The starting design is an antibody Fv, modelled against a DUF1508 domain-containing protein from Pseudomonadota.

Target sequence: MPATFELKTNDDNQYLFNFLNSKGELILMSSEYDNREDAVQAIKEVRTGSLMSNQIAAGKVPEGDMFFVIKDTTGSIIVKSVLYNSAMVFDNALHTVKDNACVAEIVDLTA

Starting design: VH: QVQLQQPGTDLVKPGASVKLSCKASGYSITKYATHWVKQRPGQGLEWIGNIELKFNIRNQNEKFKNKATLTVDKSSSTAYMHLSSLTSEDSAVYYCAIDYDFALYWGQGTTLTVSS VL: DIVMTQSQKFMSTSVGDRVSVTCKASQNVYDNVAWYQQKPGQSPKALIYSASNRASGVPDRFTGSGSGTDFTLTISDVQSEDLTEYFCEQNKVFPYTFGGGTKLEIK

Numbering is sequential along each chain, and residues labelled VH or VL belong to the binder. The structures and binding outcomes here all come from computation, and none is a measurement.

VH lies along the target loop D72 to I77 and the strand after it. VH K31, Y32, K54 and D101 hydrogen bond to the loop, while VH F55 covers target S30, S31 and I77 to K80. VH F102 sits between the loop and the helical target residues N54 and Q55, and VH D99 forms a salt bridge with target K71. VL meets target S53 and N54 through CDR-L1 and CDR-L2, and target A58 through the CDR-L3 backbone. Each mutant is compared with the parent sequence, meaning the best design so far.

With VH D99->Q and VL N32->T, the binder is predicted to hold the target far less tightly. Glutamine lacks the charge that pairs VH D99 with target K71, and threonine may not reach the backbone of target S53 and N54 as VL N32 does. The mutant cannot be placed reliably on the target, so both explanations are conjecture.

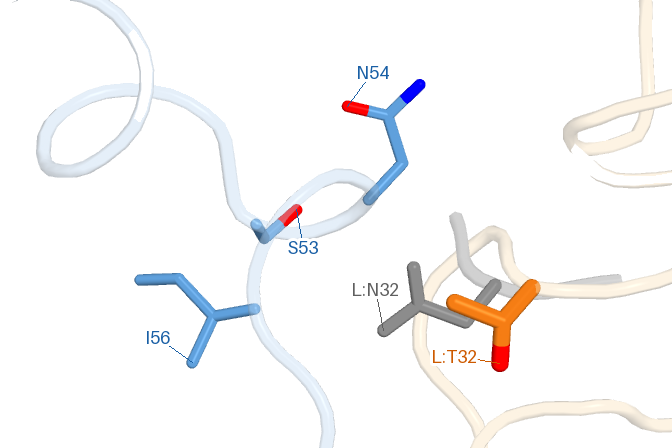
VL N32->T beside target S53, N54 and I56, with the old side chain gray, the new one orange and the target's residues blue. These views use one predicted model apiece and draw its polar contacts as dashes; the discussion ignores those that don't recur across predictions.

Carrying VH E52->P and VL Y96->F, the binder is expected to bind much worse than the parent sequence. Proline keeps the VH E52 contact with target I77, but phenylalanine has no hydroxyl to bond with target K71. VH Y32 also loses its hold on target T74 and G75, while VL K92 gains bonds to the backbone of target S53 and I56. Proline may reshape CDR-H2, though the two substitutions are not separated here.

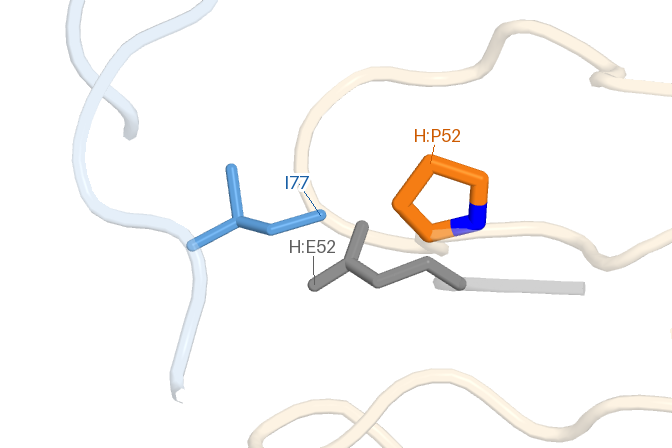
VH E52->P next to target I77.

Predicted binding after VL N32->V and VL Y96->F is on par with that of the parent sequence, which stays in place. Valine rests against target N54 instead of bonding to the backbone of target S53 and N54, and the bond from VL Y96 to target K71 disappears. These polar contacts seem dispensable, at least in this combination, which casts suspicion on the proline in the previous mutant.

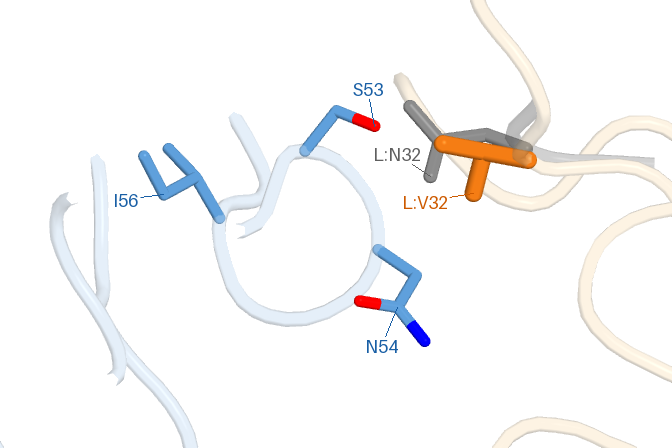
VL N32->V with target S53, N54 and I56.

For the mutant with VH D99->R and VL D31->N, the computed result is a large loss relative to the parent sequence. Arginine replaces the partner of target K71 with a like charge and finds no lasting contact. VL N31 lies against target N54, giving up the aspartate's hydrogen bond to target S53, and VH F102, VL N32 and VL S50 also lose contacts. Charge repulsion is a plausible contributor.

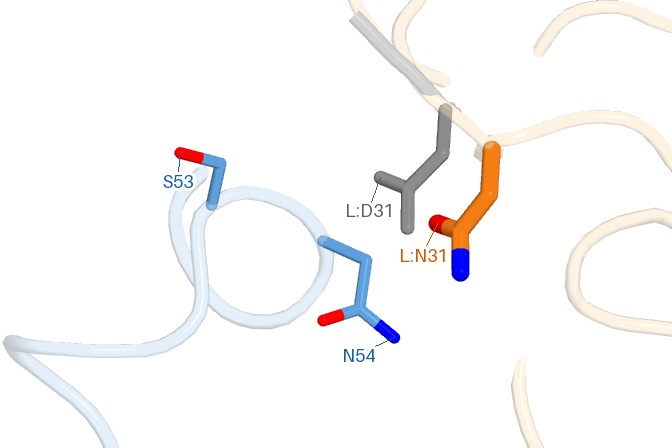
VL D31->N near target S53 and N54.

VH F102->N with VL V93->T is strongly unfavorable in the prediction. The CDR-H3 phenylalanine spans target N54, Q55, K71, T73 and G75. Asparagine hydrogen bonds to target N54 and K71 but leaves the rest uncovered, and the VH D99 salt bridge goes too. VL position 93 only grazes target A58 with either side chain, so the lost ring is the likelier cause.

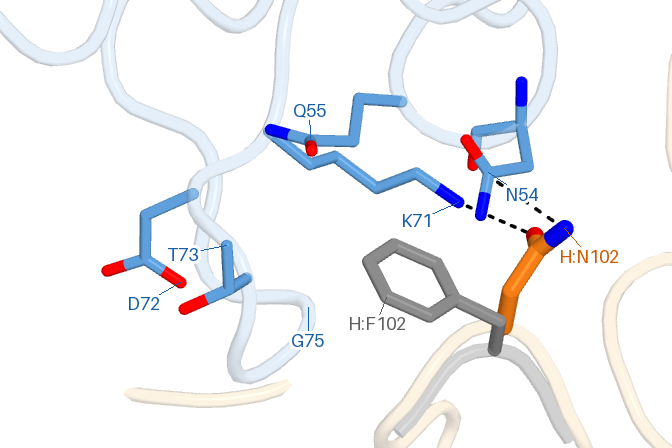
VH F102->N among target N54, Q55, K71, T73 and G75.

With VH F55->D and VH F102->I introduced, predicted affinity falls sharply. The mutant has no dependable modelled position, so its contacts are unknown. Both phenylalanines cover broad patches in the parent sequence. Aspartate would put a charge against hydrophobic target I77, I78 and V79, and isoleucine may be a poor stand-in for a flat ring.

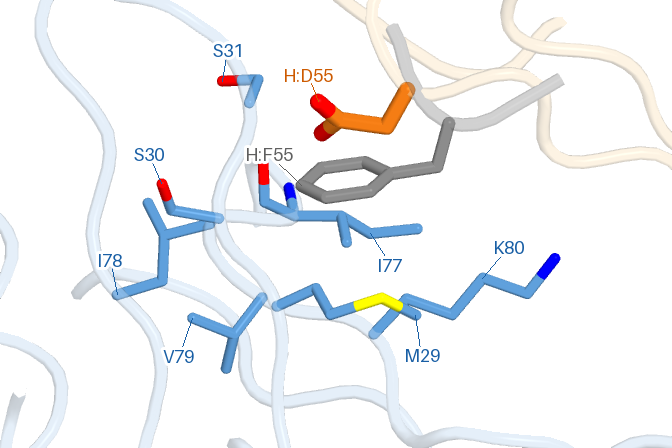
VH F55->D, with the mutant laid onto the earlier design's pose, facing target S30, S31 and I77 to K80.

With VH Y100->K, the binder is predicted to grip the target more tightly, and this mutant becomes the parent sequence. Tyrosine and lysine alike only brush target T74 from CDR-H3, so the contacts do not explain the gain. An effect on loop shape is possible, as is long-range attraction to a target that is acidic overall.

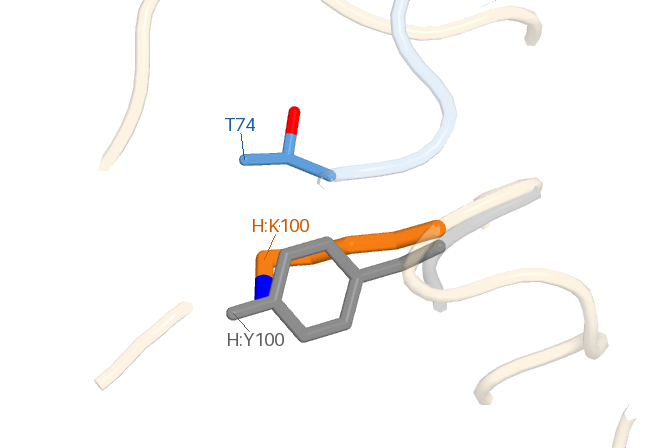
VH Y100->K near target T74.

Carrying VH Y32->F and VH E52->P, the binder is computed to bind far worse than the parent sequence. VH Y32 bonds to target T74 and lies along target T74 to S76, whereas phenylalanine only skims target S76. Proline again keeps contact with target I77, but VH K54 loses its bonds to target S76 and I77, and VL D31 its bond to target S53. The same new VL contacts appear as with the earlier proline, suggesting a similar shift in how the Fv sits.

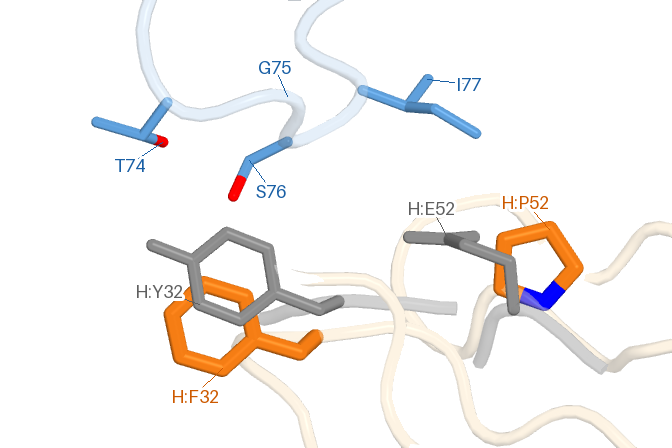
VH Y32->F and VH E52->P along target T74, G75, S76 and I77.

Modelled binding after VH F55->S and VL D31->Q is much worse than that of the parent sequence, and no trustworthy complex emerges. Serine is probably too small to cover the target surface around S30, S31 and I77 to K80. Glutamine also changes the length and charge of the side chain bonded to target S53, so either substitution could contribute.

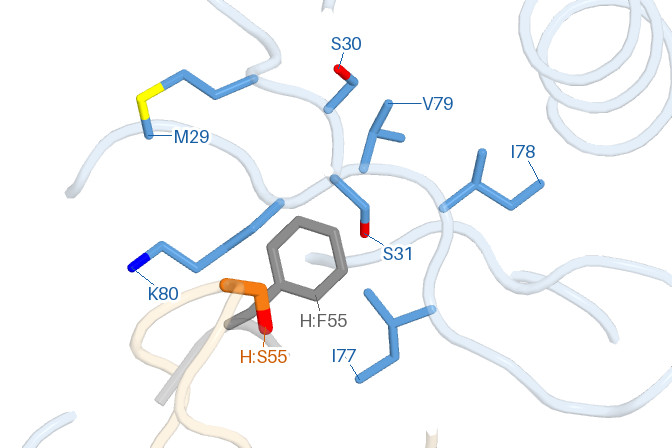
VH F55->S opposite target S30, S31 and I77 to K80.

For the mutant with VH K31->L and VH D101->Y, the predicted result is a heavy loss against the parent sequence. Both original residues bond through their backbones, VH K31 to target S76 and VH D101 to target T74. Such bonds could in principle survive substitution, so the new side chains may crowd the target loop or alter the CDRs. The mutant's placement is too uncertain to tell.

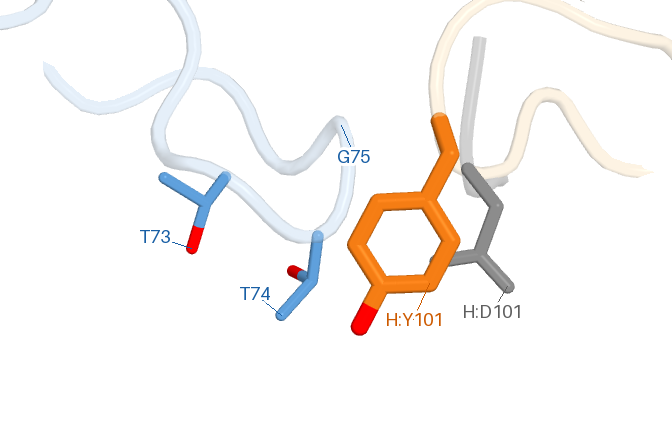
VH D101->Y, with the mutant laid onto the earlier design's pose, beside target T73, T74 and G75.

VH A33->G with VH N56->D is predicted to be favorable, and both join the parent sequence. VH position 33 makes no persistent target contact before or after. The new CDR-H2 aspartate comes just within reach of target K80, and VL K92 gains a bond to the backbone of target I56. Charge attraction or extra CDR-H1 flexibility could help, but neither substitution can be credited alone.

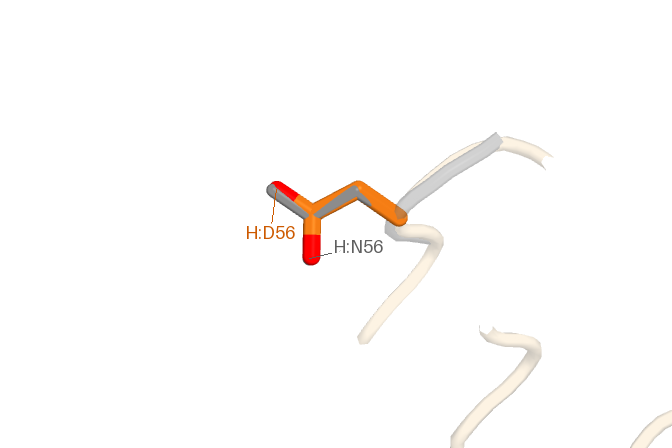
VH N56->D, with no target residue close enough to be drawn.

With VL F94->I and VL P95->L introduced, computed affinity rises, and the pair is carried forward. VL I94 keeps the backbone bond to target A58 and contacts target A58, G59 and F67, where the phenylalanine in the parent sequence lies against G59 alone. VL position 95 stays off the target, and VL N32 and K92 lose bonds to the backbone of target I56. The branched side chain may fit this strand surface better, or removing proline may let CDR-L3 settle differently.

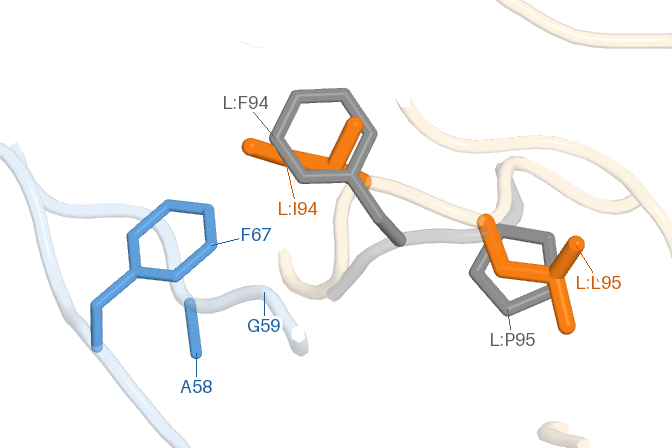
VL F94->I and VL P95->L by target A58, G59 and F67.

With VH F102->D, the binder is expected to bind the target far less tightly. Aspartate touches and hydrogen bonds to target N54, but abandons target Q55, K71, T73 and G75. Contacts from VH Y32, VL Y30 and VL D31 are lost as well. This lone substitution shows that the position matters, and, like the asparagine mutant, it suggests that hydrogen bonds cannot replace the ring's broad coverage.

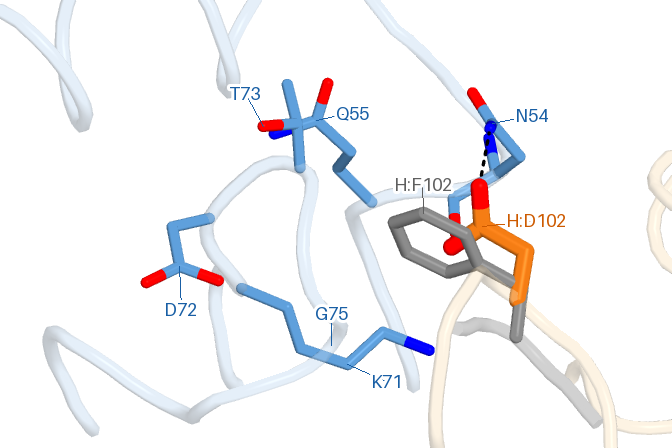
VH F102->D among target N54, Q55, K71, T73 and G75.

Carrying VH Y32->R and VH E52->F, the binder is predicted to bind worse than the parent sequence. Arginine makes only glancing contact with target S76 in place of the tyrosine's hold on target T74 to S76, while phenylalanine keeps contact with target I77. VH K31 and K54 both lose bonds to target S76. A new backbone bond from VH F55 to target K80 apparently does not compensate.

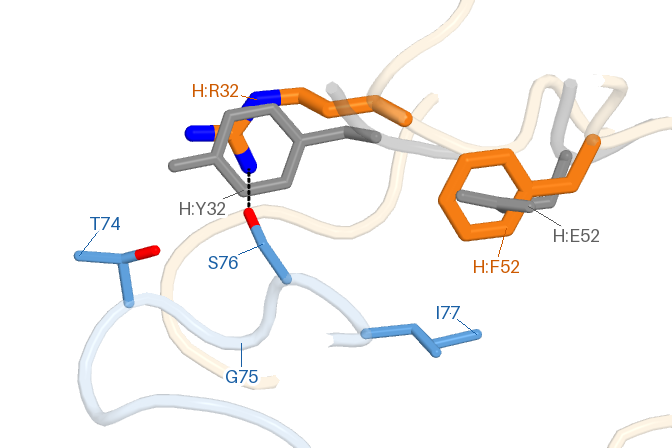
VH Y32->R and VH E52->F along target T74, G75, S76 and I77.

Computed binding after VH F55->Y and VH D99->L is far below that of the parent sequence. Tyrosine covers the same patch as phenylalanine and adds hydrogen bonds to target I77, I78 and K80, but VH E52 loses target I77 and VH K54 its bonds to target S76 and I77. VH D99 is only marginally in touch with target K71 and G75 in this parent sequence, as is leucine. The hydroxyl may displace its neighbors, or the lost charge may still matter.

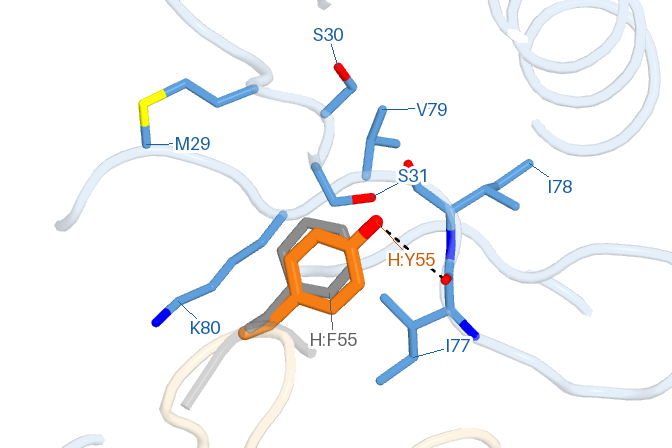
VH F55->Y against target S30, S31 and I77 to K80.

For the VL Y30->T mutant, the modelled result is parity with the parent sequence, which keeps its tyrosine. Both side chains rest against target S53. A small residue seems to supply all that this CDR-L1 contact needs.

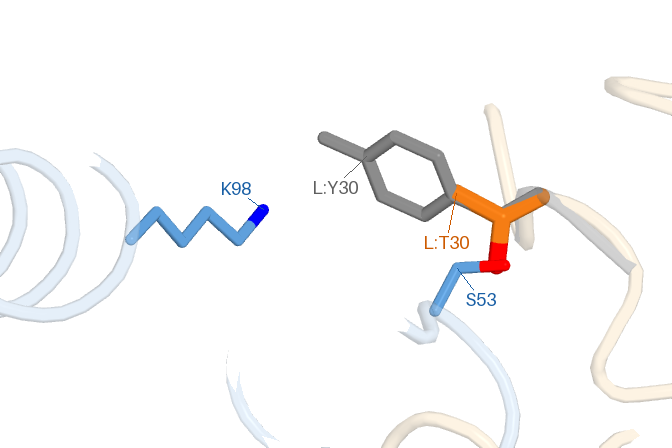
VL Y30->T with target S53 and K98.

VH Y32->I is unfavorable in the prediction. Isoleucine keeps none of the tyrosine's contacts with target T74, G75 and S76. VH K31 also lets go of target S76 and VH E52 of target I77, although VH F55 gains a backbone bond to target K80. With no accompanying substitution, this suggests that tyrosine both binds the target loop and steadies the contacts around it.

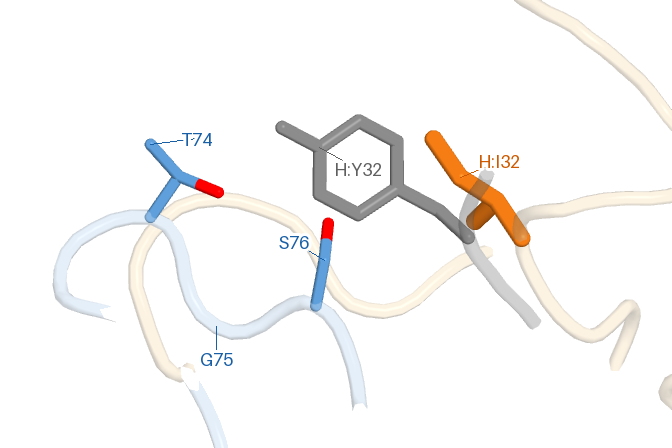
VH Y32->I beside target T74, G75 and S76.

With VH Y32->H and VH D99->N introduced, predicted affinity falls. Histidine is aromatic and polar, but it only brushes target S76 and makes no bond to target T74, perhaps because it is shorter. Asparagine stays at the fringe of target K71, without the aspartate's charge. VH F55 again gains its bond to target K80, while VH K31 and K54 lose bonds to target S76 and VH E52 loses target I77.

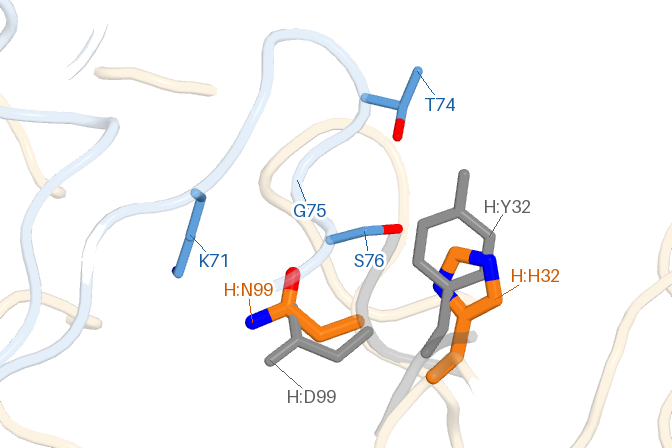
VH Y32->H and VH D99->N with target K71, T74, G75 and S76.

The best design combines VH A33->G, N56->D and Y100->K with VL F94->I and P95->L. It is predicted to bind far better than the starting design, with a confidently modelled interface.

Final design: VH: QVQLQQPGTDLVKPGASVKLSCKASGYSITKYGTHWVKQRPGQGLEWIGNIELKFDIRNQNEKFKNKATLTVDKSSSTAYMHLSSLTSEDSAVYYCAIDKDFALYWGQGTTLTVSS VL: DIVMTQSQKFMSTSVGDRVSVTCKASQNVYDNVAWYQQKPGQSPKALIYSASNRASGVPDRFTGSGSGTDFTLTISDVQSEDLTEYFCEQNKVILYTFGGGTKLEIK

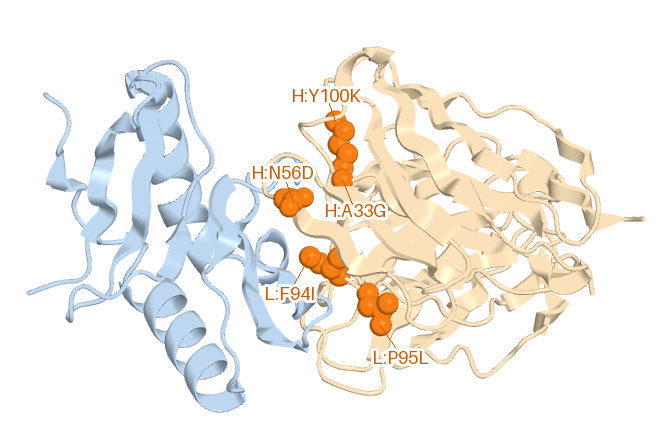
The whole final complex, with the target pale blue, the binder pale orange and side chains that differ from the start as orange spheres.

Against this target, the predictions favor keeping the VH grip on the T74 to I77 loop and the surfaces on either side. The clearest preferences, each backed by a single substitution, are phenylalanine at VH 102, bridging target N54 and Q55 to the loop, and tyrosine at VH 32, offering a ring and a hydrogen bond to target T74. Phenylalanine at VH 55, over target I77 to K80, also appears important, although it is only ever replaced alongside another residue. VH K31, K54 and D101 supply hydrogen bonds to the loop, and VL D31, N32 and S50 to target S53 and N54.

The predicted gains come around that core: lysine at VH 100, glycine at VH 33 paired with aspartate at VH 56, and isoleucine at VL 94 paired with leucine at VL 95, with the backbone bonds to target A58 preserved. VL 30 tolerates threonine, and VL 32 and 96 together tolerate valine and phenylalanine.

The predictions argue against small polar or charged residues in place of the two VH phenylalanines, against replacing VH Y32, and, less directly, against proline at VH 52. VH D99 is also worth keeping: its salt bridge is absent from the final model, but every mutant that replaces it, always with a second substitution, is computed to bind worse.